Interviewer: The target is a DUF2513 domain-containing protein, possibly just one domain of it, and the binder is a 72-residue minibinder.

Target sequence: MTLDLDCVRDTLLTLEKWLVLDDDLEFHHLNLDNICRSSEMLKHSKSSIAYTLVLLNEAGFIKCSISYAGPTIYCLLVNRLTYEGHQFLDSIRPQSTWDKIHTICEKTGLKSLATVMEISDMLLPDTLKAAINP

Starting binder: SKEREEERENQLVKAVYLFKEMRQVRAALKKARKRKKHGDKKAEKEIAEYLGEFAILRDEYLNARAIIKSLQ

Here is the predicted structure of the unmutated complex.
């Protein structure tokens, strides 16, 4: 199953809009159905959204709880964007930046989150590099 | 100009492939270092070879990034 890059960006924007920490200092979780029903997410399939959430969680861009029943995702609750998730979203938020990232990913056939992050870093000025160490 | 934009895009594509290759070498280094920890004497030579390969890729990658920055 190939990662849909537009689904990644749309998901992060949707999560930023709806995830809140309330006055009782409680995070309001979003389940998969909540996210799929958002107007911004209607063009994406449930399977694409769920796959995107799993990969964003693995990358450390969101915090979510995932429960399985055998091979099936039984429950998927998104708690919040992480510090790294907010930084990533900001790097891909501008439409001109996103259009260039999309073009390079299409040309190379390399559509991983790591590739998107690297392209965004190459396009933005004065980002302190993580050490490029063996 | 269209020429600058095309060259910048070509260098971006090159840098993406170099980045992928560097990640592959880094993964191989991680495996070789684990084998050295477990007593595999052949791993030390492989580590040295991977470090050399990584250095070459890193130099090419950094050059591509410098060109990208010079072209905007």
């Amino acid at each position: 199953m190939t990662l849909d890059l537009d689904c990644v960006r749309d998901t992060l924007l949707t999560l930023e809009k709806w995830l809140v920490l309330d006055d009782d200092l409680e995070f309001h979780h979003l389940n998969l159905d909540n996210i799929c029903r958002s107007s911004e997410m209607l063009k994406h399939s449930k399977s694409s959204i769920a796959y995107t959430l799993v990969l964003l969680n693995e990358a450390g861009f969101i915090k979510c709880s995932i429960s399985y029943a055998g091979p099936t995702i039984y429950c998927l609750l998104v708690n919040r964007l992480t510090y790294e998730g907010h930084q990533f979203l900001d790097s891909i938020r501008p439409q001109s930046t996103w259009d260039k990232i999309h073009t390079i990913c299409e040309k190379t056939g390399l559509k991983s989150l790591a590739t998107v992050m690297e392209i965004s870093d190459m396009l933005l000025p004065d980002t302190l590099k993580a050490a490029i160490n063996p | 100009s269209k020429e600058r934009e095309e060259e910048r895009e070509n260098q971006l594509v090159k840098a993406v492939y170099l980045f992928k290759e560097m990640r592959q070498v880094r993964a191989a280094l991680k495996k070789a270092r684990k084998r050295k920890k477990h007593g595999d004497k052949k791993a030390e030579k492989e580590i040295a070879e991977y470090l050399g390969e990584f250095a070459i890729l890193r130099d090419e990658y950094l050059n591509a990034r410098a060109i990208i920055k010079s072209l905007q």

Where do they meet?

Designer: The binder's two helices lie against a mostly helical stretch of the target that runs from K100 into the tail ending at P134. Every structure and binding outcome here is computed, and none is measured.

Interviewer: The first trial is K69->Q, in the binder's second helix, where lysine only grazes target D126. How does it compare with the start?

Designer: It is predicted to bind more tightly and becomes the current lead. Glutamine hydrogen-bonds to the target backbone at M122, L124 and D126 and rests against P125 and D126. Its amide both donates and accepts hydrogen bonds, which probably suits exposed backbone.

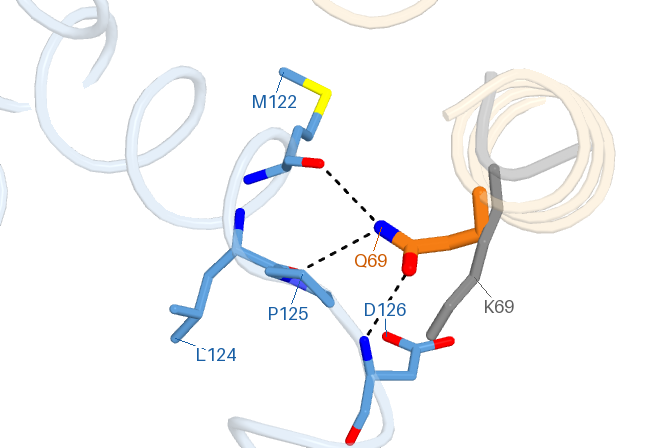
K69->Q, with the old side chain gray, the new one orange, and target M122, L124, P125 and D126 blue. Throughout, dashed lines are the polar contacts of just the one model drawn; the text counts only contacts that most of the models share.

Interviewer: R8->L replaces a first-helix arginine that brushes target L123. Does the binder still hold on as well?

Designer: Yes, and even better in the prediction, so it is kept. Leucine lies against target K100, plausibly favoring that lysine's hydrocarbon stem while avoiding a like charge.

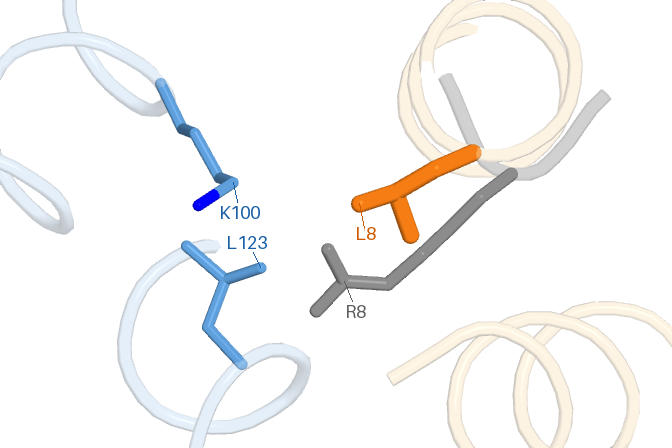
R8->L beside target K100 and L123.

Interviewer: Binder V13 nestles against target I104, K107 and T108. Is binding better after V13->S, or not?

Designer: Predicted binding is worse. Serine keeps only K107, and seems too small and polar to cover this patch.

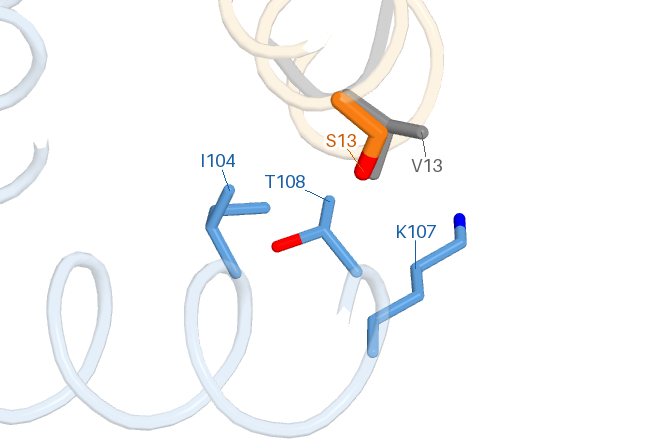
V13->S with target I104, K107 and T108.

Interviewer: One turn along, binder Y17 rests on target T108 and L110. Would Y17->I make the binder better?

Designer: Probably not; it looks about unchanged, so tyrosine stays. Isoleucine only skims T108, suggesting the ring's contacts are dispensable.

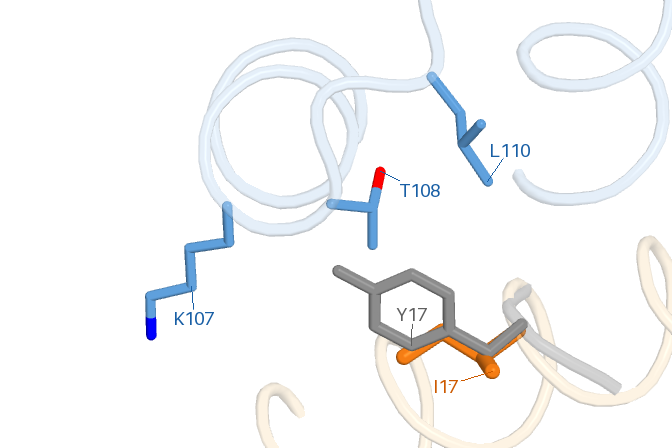
Y17->I near target T108 and L110.

Interviewer: Q69->N shortens the glutamine bonded to the target's backbone. How does that variant bind?

Designer: Much as the current lead does, by prediction, so glutamine stays. Asparagine hardly reaches target M122 and D126, and the contacts don't explain why losing those bonds costs so little.

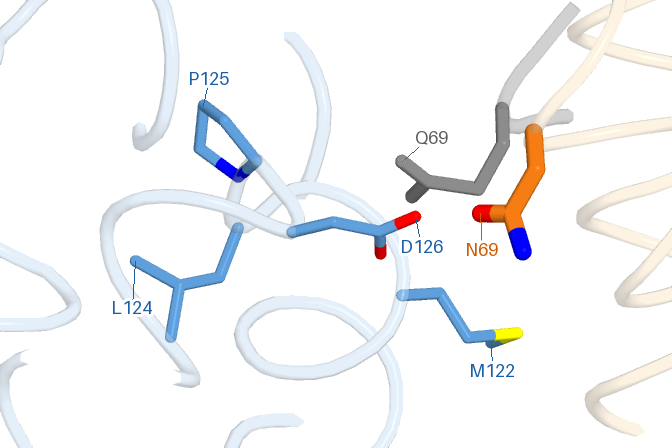
Q69->N beside target M122, L124, P125 and D126.

Interviewer: Y17->F removes the hydroxyl from the ring lying on target T108 and L110. Does it hold on as well?

Designer: Yes, about as well in the model, though it isn't adopted. Phenylalanine keeps both contacts, so the hydroxyl appears unnecessary.

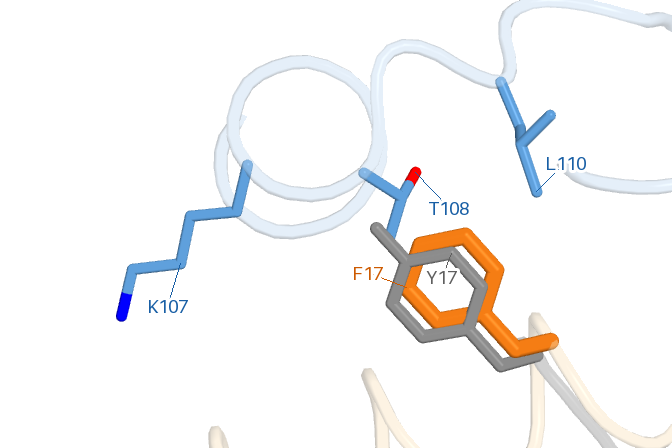
Y17->F near target T108 and L110.

Interviewer: Is binding better after Y17->S, at that same patch?

Designer: No, it is predicted to be worse. Serine just brushes target T108, but so does the tolerated isoleucine. The difference may lie in nonpolar bulk or helix stability.

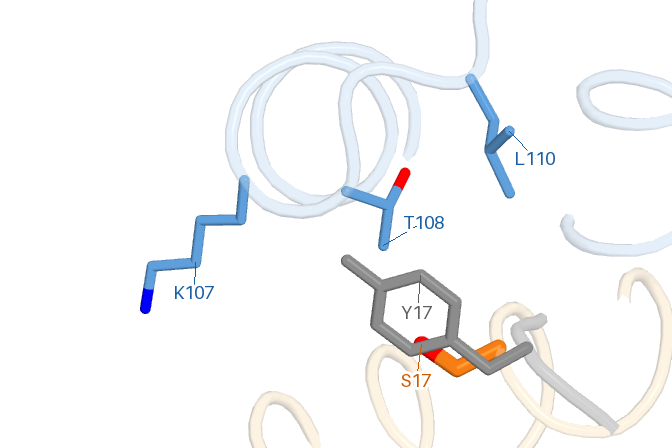
Y17->S near target T108 and L110.

Interviewer: In the first helix, binder A15 sits against target M122. Would A15->G improve things?

Designer: Probably, yes. It looks far better and becomes the current lead. Glycine scarcely meets M122, while binder R26 and L51 gain contact with target P134, and binder F54 with target I132. Glycine usually destabilizes helices, but removing the methyl may let the binder settle against the tail.

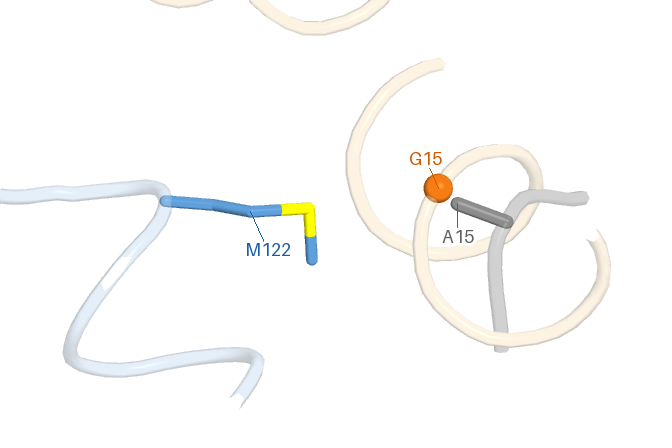
A15->G beside target M122.

Interviewer: L8->E puts an acid where leucine meets target K100. How does that compare?

Designer: It is predicted to bind far more weakly, even though glutamate keeps the contact and adds a salt bridge to K100. Leucine beats both charged residues tried here, perhaps because charges are costly to strip of water.

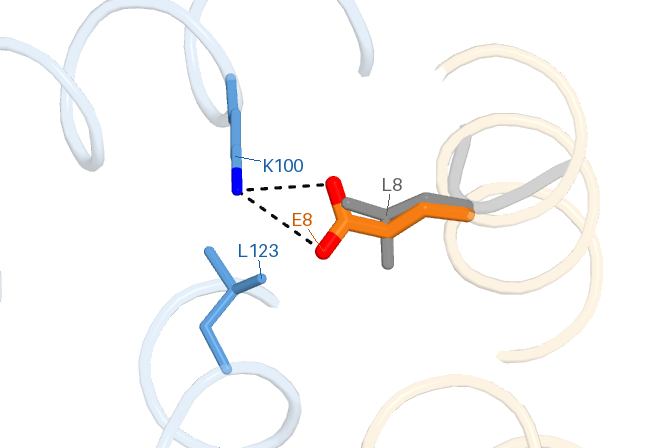
L8->E with target K100 and L123.

Interviewer: Binder F19, in the first helix, leans on target E118. Does F19->L hold on as well?

Designer: Yes, about as well in the prediction; phenylalanine stays. Leucine also leans on E118, which gains a salt bridge to binder R23 and loses its hydrogen bond to binder Y61. A ring seems optional here.

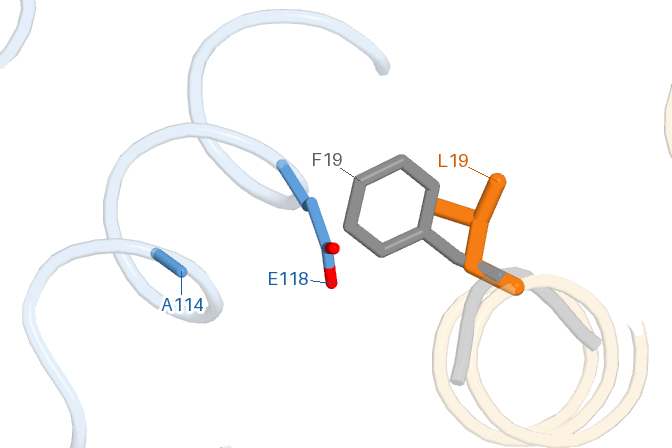
F19->L near target A114 and E118.

Interviewer: Binder V16 fits against target T115 and I119. Is binding better after V16->Q?

Designer: No, computed binding is far worse. Glutamine keeps T115 and hydrogen-bonds to target E118, but loses I119. A longer, polar side chain probably fits this nonpolar spot poorly.

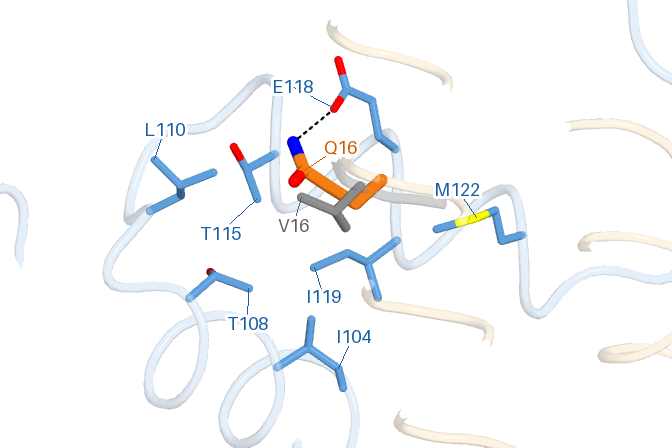
V16->Q among target T115, E118 and I119.

Interviewer: The binder's terminal Q72 touches target L123 and hydrogen-bonds to its backbone. Would Q72->Y help?

Designer: Probably not; it looks far worse. Tyrosine still touches L123 but loses the bond. That may contribute, as may binder L8 and R65 losing contact with target K100 and M122, respectively.

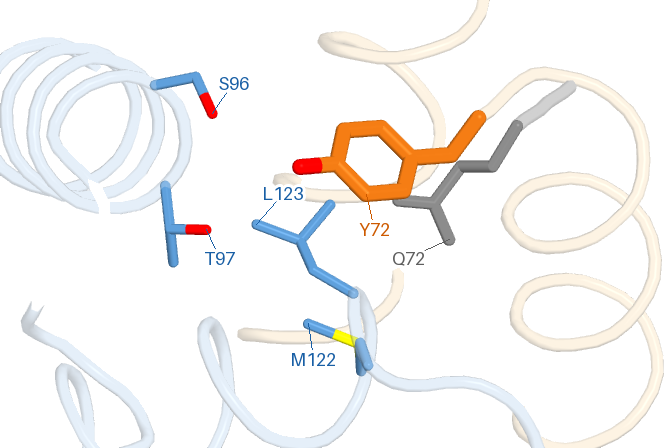
Q72->Y near target S96, T97, M122 and L123.

Interviewer: In the second helix, binder F54 covers target I132, N133 and P134. How does F54->I bind?

Designer: More weakly than the current lead, by prediction. Isoleucine makes no lasting target contact, and binder R26 and L51 lose their tail contacts too. The broad ring likely holds the tail in place.

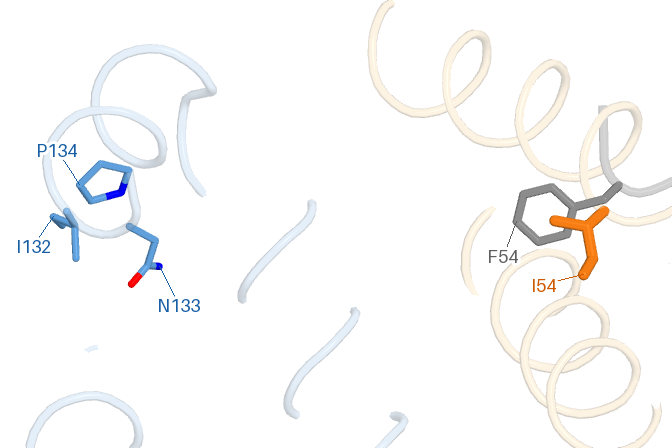
F54->I with target I132, N133 and P134.

Interviewer: Near that helix's end, binder I68 rests on target M122. Does I68->D still hold on as well?

Designer: No, it is expected to hold far less well. The variant can't be placed reliably on the target, so its contacts are unknown. A charge beside methionine is a plausible cause.

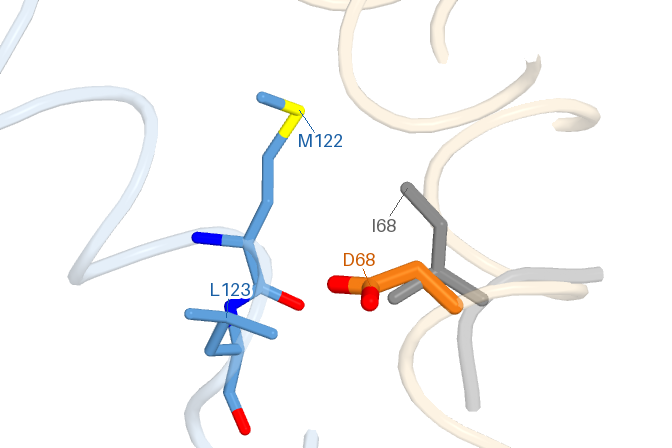
I68->D laid onto the earlier design's pose, beside target M122 and L123.

Interviewer: V13->I enlarges the valine touching target I104, K107 and T108. Is binding better?

Designer: Not better; it is predicted to be about unchanged, and valine stays. Isoleucine keeps the same partners, so either branched nonpolar residue seems to serve.

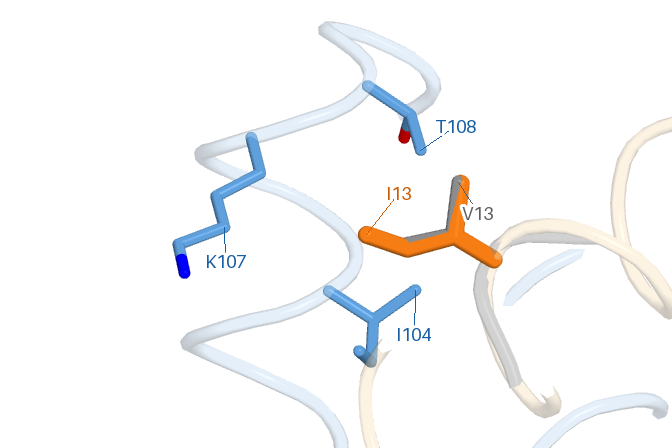
V13->I with target I104, K107 and T108.

Interviewer: Would V16->M improve on the valine against target T115 and I119?

Designer: Probably not; it looks worse. Methionine keeps both and also reaches target T108 and L110, while binder V13 loses target K107. As with glutamine, extra length may disturb the neighboring fit.

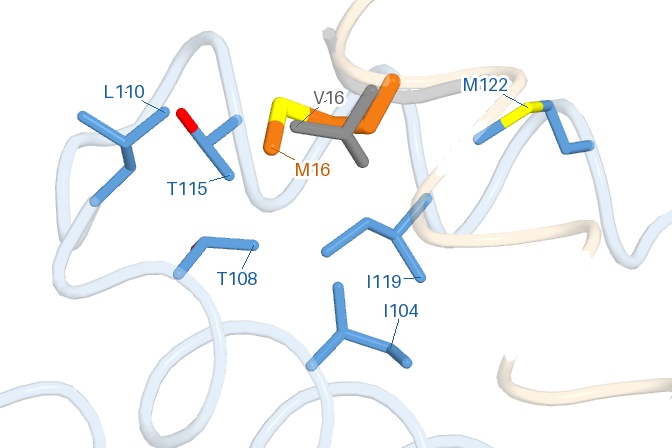
V16->M among target T108, L110, T115 and I119.

Interviewer: F54->R replaces the ring on target I132, N133 and P134 with a charged chain. How does it compare?

Designer: Its modelled binding is far weaker. Arginine finds no stable partner, and binder R26 and L51 again let go of the tail, which apparently prefers a flat nonpolar surface.

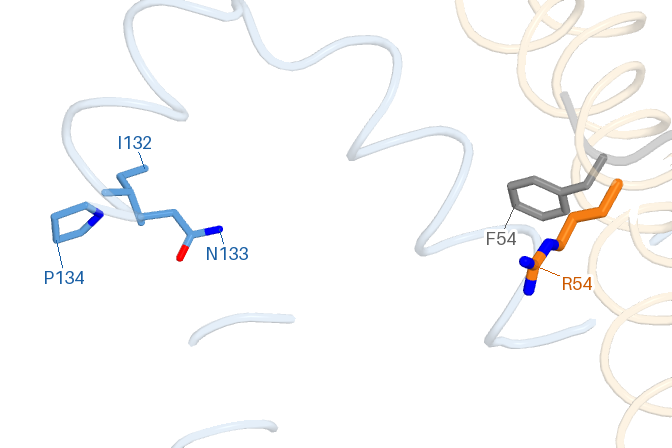
F54->R with target I132, N133 and P134.

Interviewer: Which design ranks best overall?

Designer: R8->L/A15->G/K69->Q, predicted to bind far better than the start, with a confidently modelled interface.

Its sequence: SKEREEELENQLVKGVYLFKEMRQVRAALKKARKRKKHGDKKAEKEIAEYLGEFAILRDEYLNARAIIQSLQ

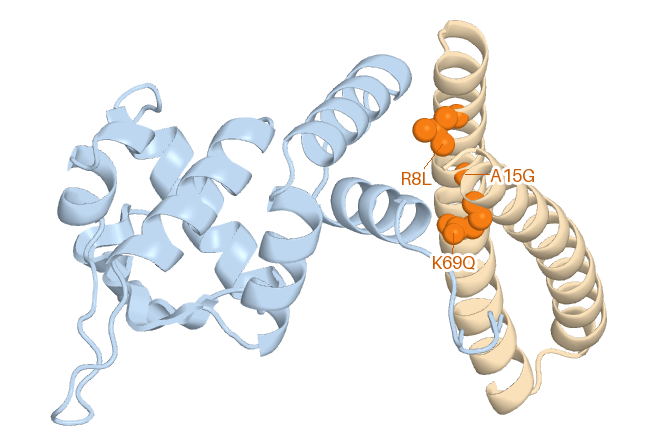
The whole final complex, target pale blue and binder pale orange, with side chains that differ from the start as orange spheres.

Interviewer: What does this target want from a binder?

Designer: On the binder's first helix, the predictions favor leucine at 8 against target K100, valine or isoleucine at 13 against target I104, glycine at 15, and compact valine at 16 against target I119. Positions 17 and 19 accept aromatic or sizeable aliphatic side chains.

Further along, they favor phenylalanine at 54 for the target's tail, isoleucine at 68 for target M122, an amide at 69, and glutamine at 72 for the target's backbone.

They disfavor the charges tried at binder positions 8, 54 and 68, serine at 13 or 17, longer side chains at 16, isoleucine at 54 and tyrosine at 72. A new salt bridge or hydrogen bond need not improve predicted binding when it displaces a well-fitting nonpolar residue.